# Mutating a helical minibinder against a Flavobacterium protein

The starting design was a 64-residue minibinder that laid two helices against its target, a DUF4878 domain-containing protein from Flavobacterium.

Target sequence: MYFNLKKLLLIFVFILSFYSCSNQKVNEKAEAEKDFSLLKIEFFFSEAKQLNRIYDKVECYATGENGDVSMISTIPKNNWEYFMIDVKMKTAWNSKADNVTLTAEVEDTGVYVQFIFKYINSKWQLIKIIDSST

Starting sequence: SLVEKEKEVIDKAAEEIEEFWEKIRKKAEEEGGEDAEALSAKEQQEFYDNLFDDLEDKLAKLRQ

The two are predicted to dock like this:
């Protein structure tokens, strides 16, 4: 079998094109991942840092005893009250394609709350709270 | 890349925060809980101030 230099060059150029496109998407993803890391350290640092992470309006939902989820209120950003972490509260951050979720629970009390963030204007911002406490 | 290096530094700070809270939580469990919430606001503020000062210094050095 012999090598065709033109075919090798075309394959190389094609690979470089994919690499360039992947680099653009990697940079956008990398910025979102860096901002998620910032969110994790900023959200409970201070009232001002937390407020900067609140979207214009936060939708609040509650889970009923039968498992139904319904909206119970909305909180405009200008009415946001600082959410302070309690020493007994366990928190966990989870990242999925379009969402970041902070889960807060207190063992043996039934307290279970989810904070849902969206990446809006290059920043993870809180848009929704789901209270599933029992 | 610079963004990825910055993320690594920030992630380490996030781990330090998690370790700080886990230490406080363990102390609360050992001492009956109520007095551990009295870990002074001063101690918590000093931890966060030092952590953010160190973080800012590390990020500035990466960006030189």
């Amino acid at each position: 079998m012999y090598f065709n230099l033109k075919k090798l060059l075309l394959i190389f150029v094609f690979i470089l094109s994919f690499y360039s496109c992947s680099n653009q998407k990697v940079n956008e993803k990398a910025e979102a991942e860096k901002d998620f890391s910032l969110l994790k350290i900023e959200f409970f640092f201070s009232e001002a840092k937390q407020l900067n992470r609140i979207y214009d309006k936060v939708e609040c939902y509650a889970t009923g005893e039968n498992g139904d989820v319904s909206m119970i209120s909305t909180i405009p950003k200008n009415n946001w009250e600082y959410f302070m972490i309690d020493v007994k509260m366990k928190t966990a951050w989870n990242s999925k394609a379009d969402n970041v979720t902070l889960t807060a629970e207190v063992e043996d009390t039934g307290v279970y709350v989810q904070f849902i963030f969206k990446y809006i204007n290059s920043k993870w911002q809180l848009i929704k709270i789901i209270d599933s406490s029992t | 890349s610079l963004v990825e290096k910055e993320k690594e530094v920030i992630d380490k700070a996030a781990e330090e925060i998690e370790e700080f809270w886990e230490k406080i939580r363990k102390k609360a469990e050992e001492e009956g809980g109520e007095d551990a919430e009295a870990l002074s606001a001063k101690e918590q503020q000093e931890f966060y101030d030092n952590l953010f000062d160190d973080l800012e210094d590390k990020l500035a050095k990466l960006r030189q």

Helix 1 ran along the target's helical surface from Ala30 to Ile41 and reached a target loop at Ile85 and Val87. Helix 2 covered target Ile41 and Phe45. All structures and binding effects described here were computed, not measured in a laboratory.

## Variant 1

Lysine 7, beside target Glu33 and Lys34, was mutated to asparagine; arginine 25, hydrogen-bonded to the target's Val87 backbone, to histidine; and glutamate 37, without a stable contact, to aspartate. As modeled, these mutations appeared to impair binding severely. No reliable pose emerged, perhaps because the shorter side chains could not reach their partners.

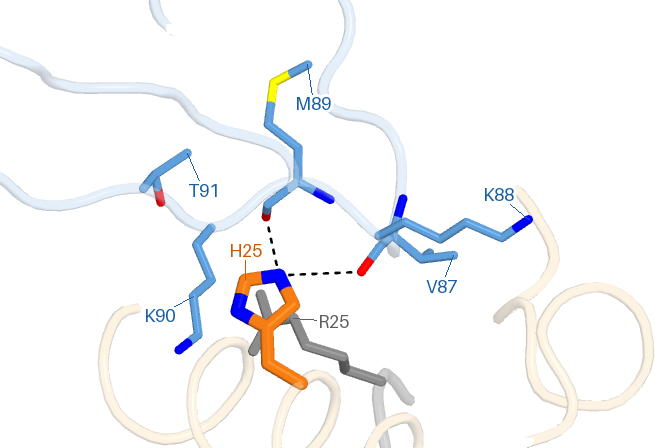
Arginine 25 to histidine near target Val87 to Thr91, with the old side chain gray, the new one orange and target residues blue. Only one of the repeated predictions is pictured each time, with dashes for its possible hydrogen bonds; a bond that most other predictions lack is treated as absent in the text.

## Variant 2

Valine 3, against target Ala30, Glu31 and Lys34, went to leucine, and glutamate 6, salt-bridged to that lysine, to arginine. Predicted binding deteriorated sharply. The binder could not be placed with confidence; the charge reversal plausibly turned attraction into repulsion.

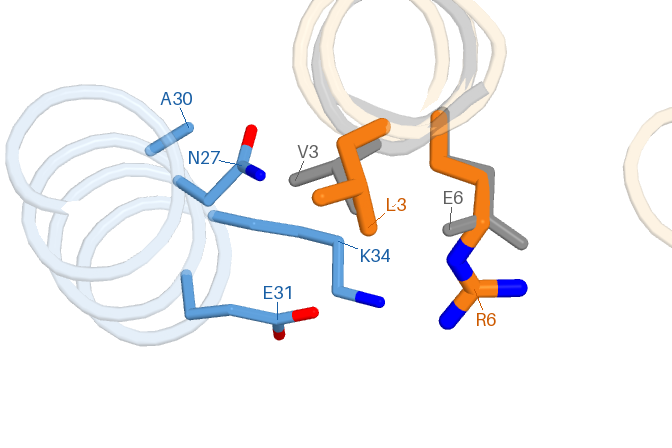
Valine 3 to leucine and glutamate 6 to arginine, overlaid on the template's pose near target Ala30, Glu31 and Lys34.

## Variant 3

Aspartate 11, bonded to target Ser37 and Lys40, went to glutamate; tryptophan 21, on target Ile85, to arginine; and phenylalanine 52, on target Ile41 and Phe45, to leucine. The result was predicted to be a better binder and became the template.

Binder Glu11 kept both partners, while Leu52 kept only target Phe45. Arg21 still lay against target Ile85 and added hydrogen bonds to target Thr91 and the Met89 backbone. Arginine's long stem and polar tip may suit this loop, though its contribution was not isolated.

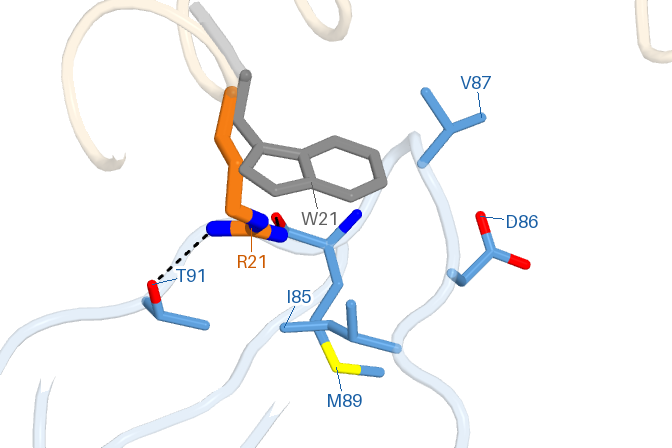
Tryptophan 21 to arginine, with target Ile85, Met89 and Thr91.

## Variant 4

Glutamate 11, paired with target Ser37 and Lys40, went to valine; arginine 21, contacting target Ile85, Met89 and Thr91, to isoleucine; and tyrosine 48, on target Phe45, to tryptophan. In the model, this combination appeared to weaken binding greatly. The pose was uncertain, possibly because valine and isoleucine cannot form side-chain hydrogen bonds.

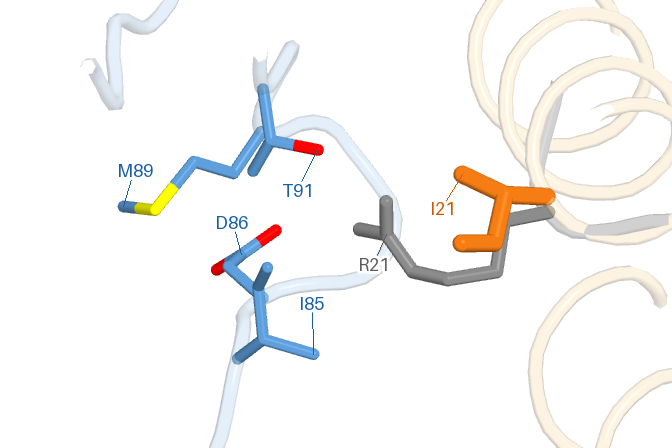
Arginine 21 to isoleucine, overlaid on the template's pose near target Ile85, Met89 and Thr91.

## Variant 5

Isoleucine 17, on target Ile41, went to phenylalanine, and leucine 52, on target Phe45, to alanine. Computed binding improved, and both mutations were carried forward.

Phe17 spanned target Ile41 and Phe44, suggesting that its ring covered this hydrophobic patch more fully. Ala52 still touched target Phe45, now joined by binder Leu51 and Gln45. The gain came despite losing the salt bridge to target Lys40.

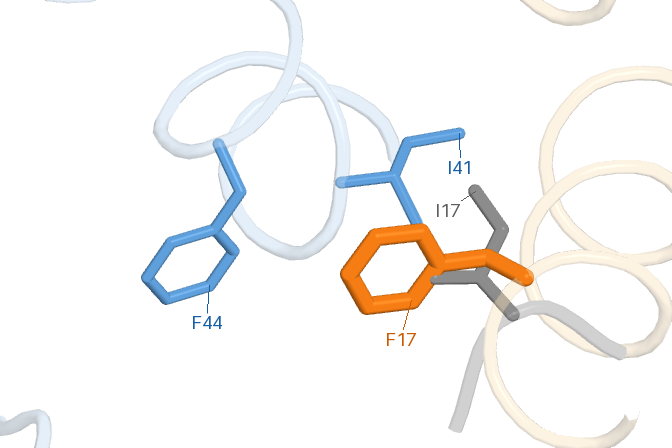
Isoleucine 17 to phenylalanine, with target Ile41 and Phe44.

## Variant 6

Glutamate 6, salt-bridged to target Lys34, went to glutamine; alanine 14, grazing target Ile41, to leucine; and leucine 51, on target Phe45, to alanine. This was expected to be a far poorer binder than the template. No dependable pose was found, and lost charge pairing, crowding or reduced hydrophobic cover could each have contributed.

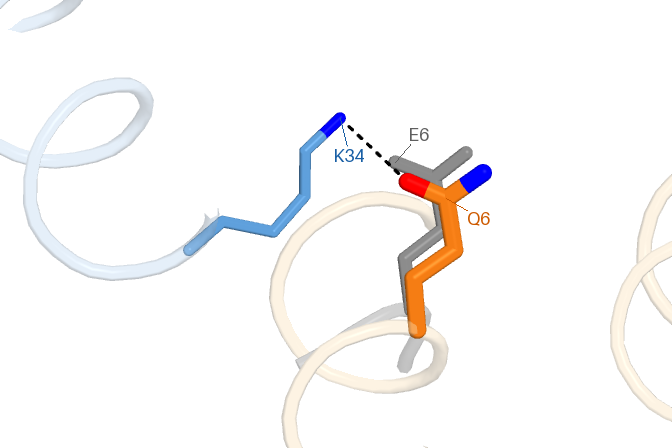
Glutamate 6 to glutamine, with target Lys34.

## Variant 7

Glutamate 11, hydrogen-bonded to target Ser37, went to isoleucine, and alanine 52, on target Phe45, to arginine. Modeled together, they appeared to impair binding greatly. Ile11 only brushed the serine, while Arg52 stayed against the ring. Losing a hydrogen bond and placing a charge on a hydrophobic patch may both have been costly.

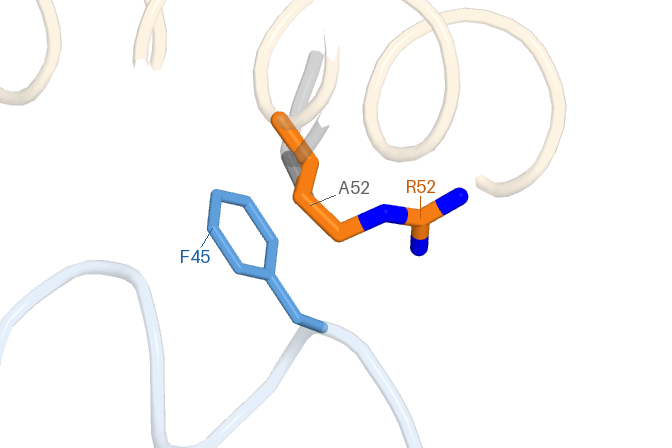
Alanine 52 to arginine, with target Phe45.

## Variant 8

Valine 3, against target Ala30 and Lys34, went to glutamine, and leucine 51, on target Phe45, to methionine. Predicted binding fell steeply. Gln3 hydrogen-bonded to target Glu31, but Met51 made no lasting contact. The new bond apparently could not make up for the lost packing.

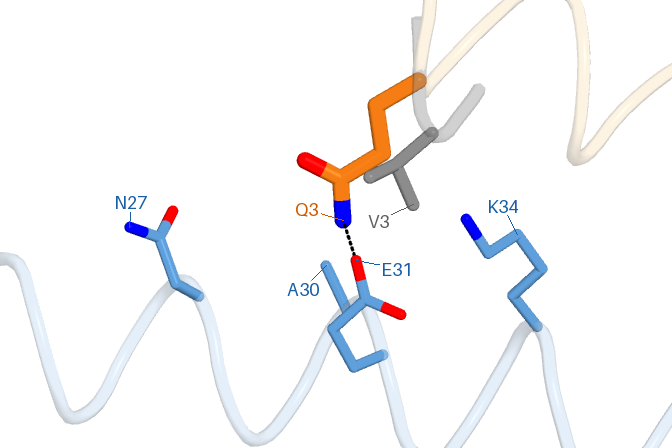
Valine 3 to glutamine, with target Ala30, Glu31 and Lys34.

## Variant 9

Valine 3 went to asparagine and lysine 7 to methionine, both having touched target Lys34, while alanine 41, grazing target Met84, went to leucine. The prediction was a much poorer binder than the template. Without a trustworthy pose, contacts could not explain why.

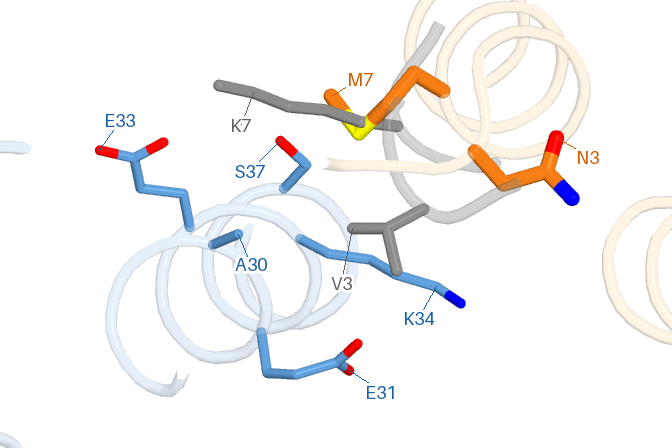
Lysine 7 to methionine and valine 3 to asparagine, with target Ala30, Glu33 and Lys34.

## Variant 10

Lysine 7, on target Lys34, went to glutamine; glutamate 11, bonded to target Ser37, to asparagine; and leucine 51, on target Phe45, to phenylalanine. The modeled effect was a large loss of binding.

Asn11 kept the hydrogen bond, but Gln7 made only glancing contacts and Phe51 shifted to target Ile41. Binder Val3 and Glu6 also lost their packing against target Lys34, suggesting that this end of helix 1 had loosened.

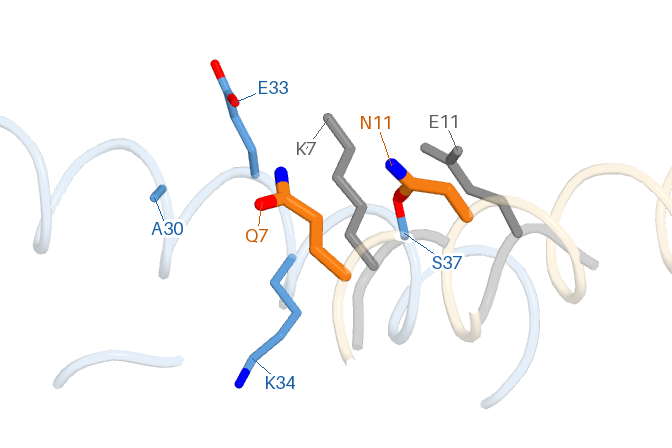
Lysine 7 to glutamine and glutamate 11 to asparagine, with target Glu33, Lys34 and Ser37.

## Variant 11

Valine 3, against target Ala30 and Lys34, went to phenylalanine, and aspartate 49, skimming target Phe45, to methionine. Computed binding deteriorated greatly. Phe3 kept both neighbors, and Met49 found no steady partner. Binder Glu6 and Lys7 no longer rested on target Lys34, so the bulky ring may have nudged the helix away.

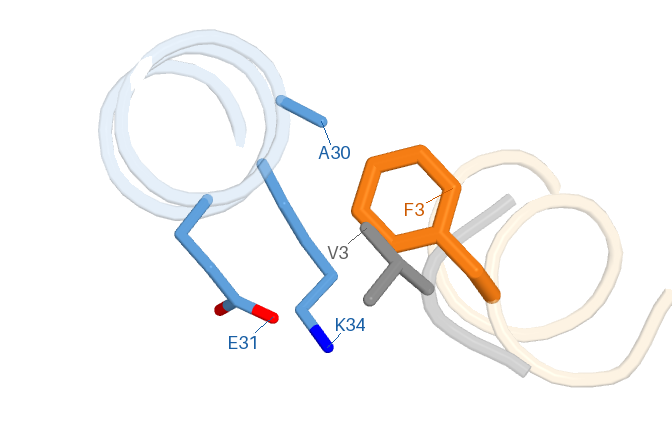
Valine 3 to phenylalanine, with target Ala30, Glu31 and Lys34.

## Variant 12

Glutamate 11, bonded to target Ser37, went back to aspartate; arginine 25, by now only grazing target Val87, to tyrosine; and serine 40, without a stable contact, to leucine. This was predicted to be a better binder and became the template.

Tyr25 lay against target Lys88 and Lys90 and hydrogen-bonded to target Glu107. Asp11 kept its bond, Leu40 brushed target Val87, and binder Ala28 and Glu37 gained packing there. Tyrosine probably suited this site because its ring can rest on lysine stems while its hydroxyl meets a carboxylate, though the mutations were not tested separately.

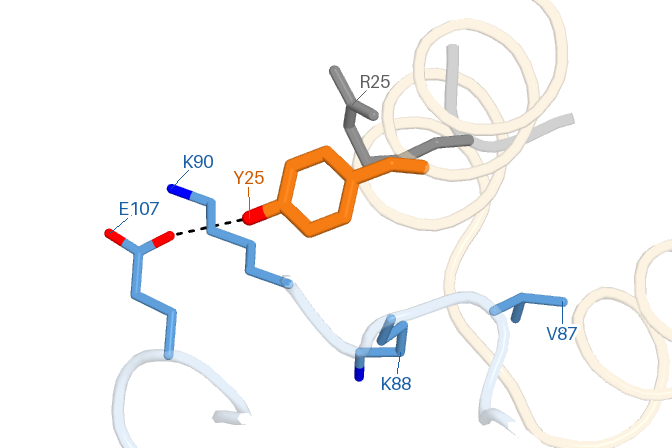
Arginine 25 to tyrosine, with target Val87, Lys88, Lys90 and Glu107.

## Variant 13

Lysine 7, on target Glu33 and Lys34, went to glutamate; alanine 14, grazing target Ile41, to valine; and glutamine 45, bonded to the target's Phe45 backbone, to isoleucine. As modeled, the set appeared to impair binding.

Val14 met target Lys40 and Ile41, and Ile45 met target Met84. However, the backbone bond was gone and Glu7 sat near the like-charged target Glu33, which may have outweighed the added packing.

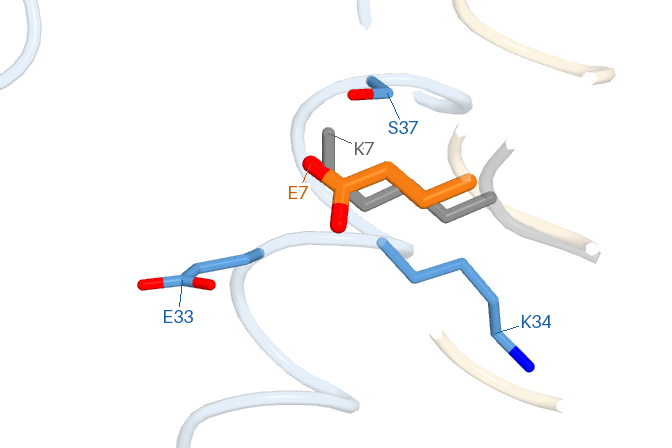
Lysine 7 to glutamate, with target Glu33, Lys34 and Ser37.

## Variant 14

Glutamine 44 went to threonine and glutamine 45 to arginine; they had bonded to the target backbone at Ile85 and Phe45, respectively. Leucine 51, on target Phe45, went to isoleucine. Predicted binding dropped sharply. Ile51 held its contact, but Thr44 merely brushed target Val87 and Arg45 had no steady partner, making the lost backbone bonds a likely cause.

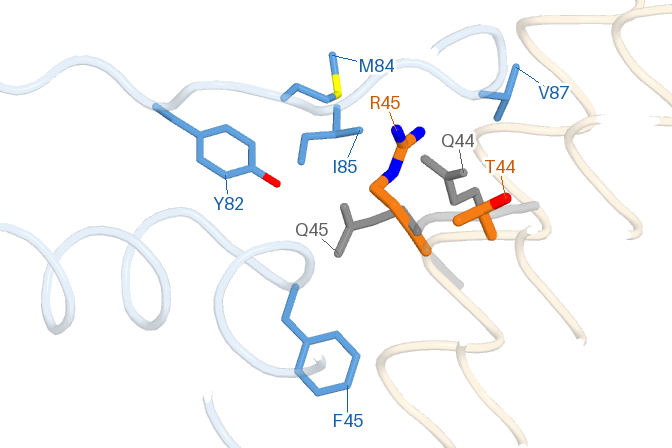
Glutamine 45 to arginine and glutamine 44 to threonine, with target Phe45, Ile85 and Val87.

## Variant 15

Isoleucine 24, on target Val87, went to arginine; tyrosine 25, contacting target Lys88, Lys90 and Glu107, to arginine; and alanine 52, on target Phe45, to leucine. The expected result was a far poorer binder than the template. Each position kept its packing, but hydrogen bonds to target Glu107 and Met89 disappeared. Added positive charge near the target's lysines may also have hurt.

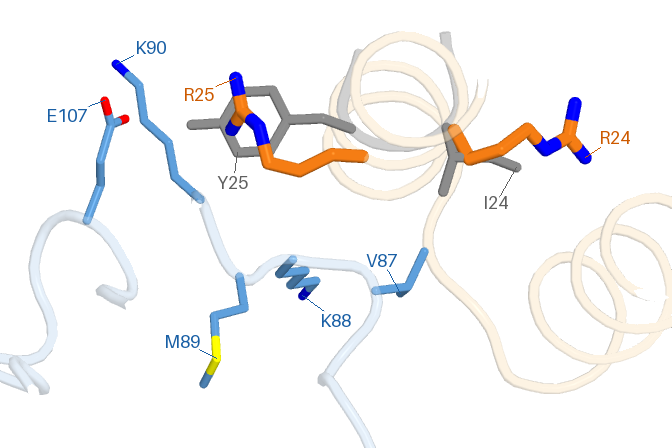
Tyrosine 25 and isoleucine 24 to arginine, with target Val87, Lys88, Lys90 and Glu107.

## Variant 16

Alanine 14, grazing target Ile41, went to lysine; isoleucine 24, on target Val87, to leucine; and alanine 41, lightly touching that valine, to serine. In the model, these appeared to impair binding severely. No convincing pose remained, perhaps because lysine was too long for the space at position 14.

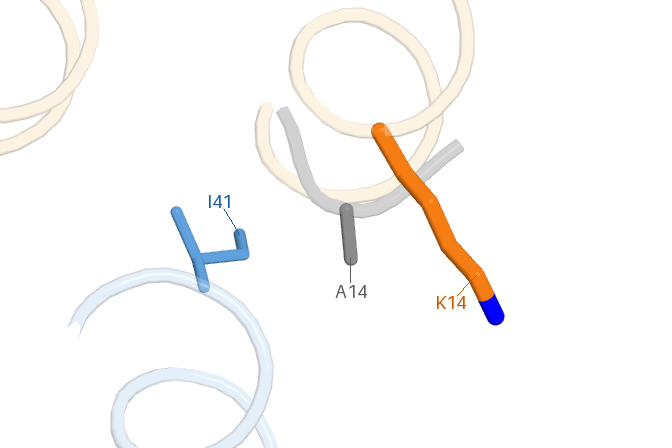
Alanine 14 to lysine, with target Ile41.

## What the predictions favored

Variant 12 was the best design, predicted to bind far better than the start. It carried isoleucine 17 to phenylalanine, tryptophan 21 to arginine, arginine 25 to tyrosine, serine 40 to leucine and phenylalanine 52 to alanine, and its interface was modeled with confidence.

Final sequence: SLVEKEKEVIDKAAEEFEEFREKIYKKAEEEGGEDAEALLAKEQQEFYDNLADDLEDKLAKLRQ

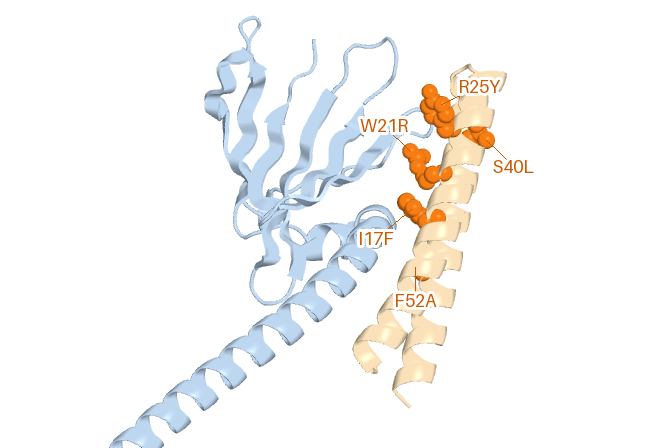
The final complex, with the target pale blue, the binder pale orange and side chains differing from the start as orange spheres.

Because mutations always came in groups, preferences at single positions remained inferences. Over target Ile41, Phe44 and Phe45, the predictions favored aromatic binder residues at 17 and 48, leucine at 51 and a small side chain at 52. Along the target's loop, they favored arginine at 21, isoleucine at 24 and tyrosine at 25, while glutamines at 44 and 45 held the target backbone. Around target Lys34 and Ser37, they favored binder Val3, Glu6, Lys7 and Ile10, with an acidic hydrogen-bond acceptor at 11.

The predictions argued against replacing binder Val3 with larger or polar residues, removing the negative charge at 6, placing an acid at 7, enlarging Ala14, putting arginines at 24 and 25, or giving up hydrogen bonds to the target backbone.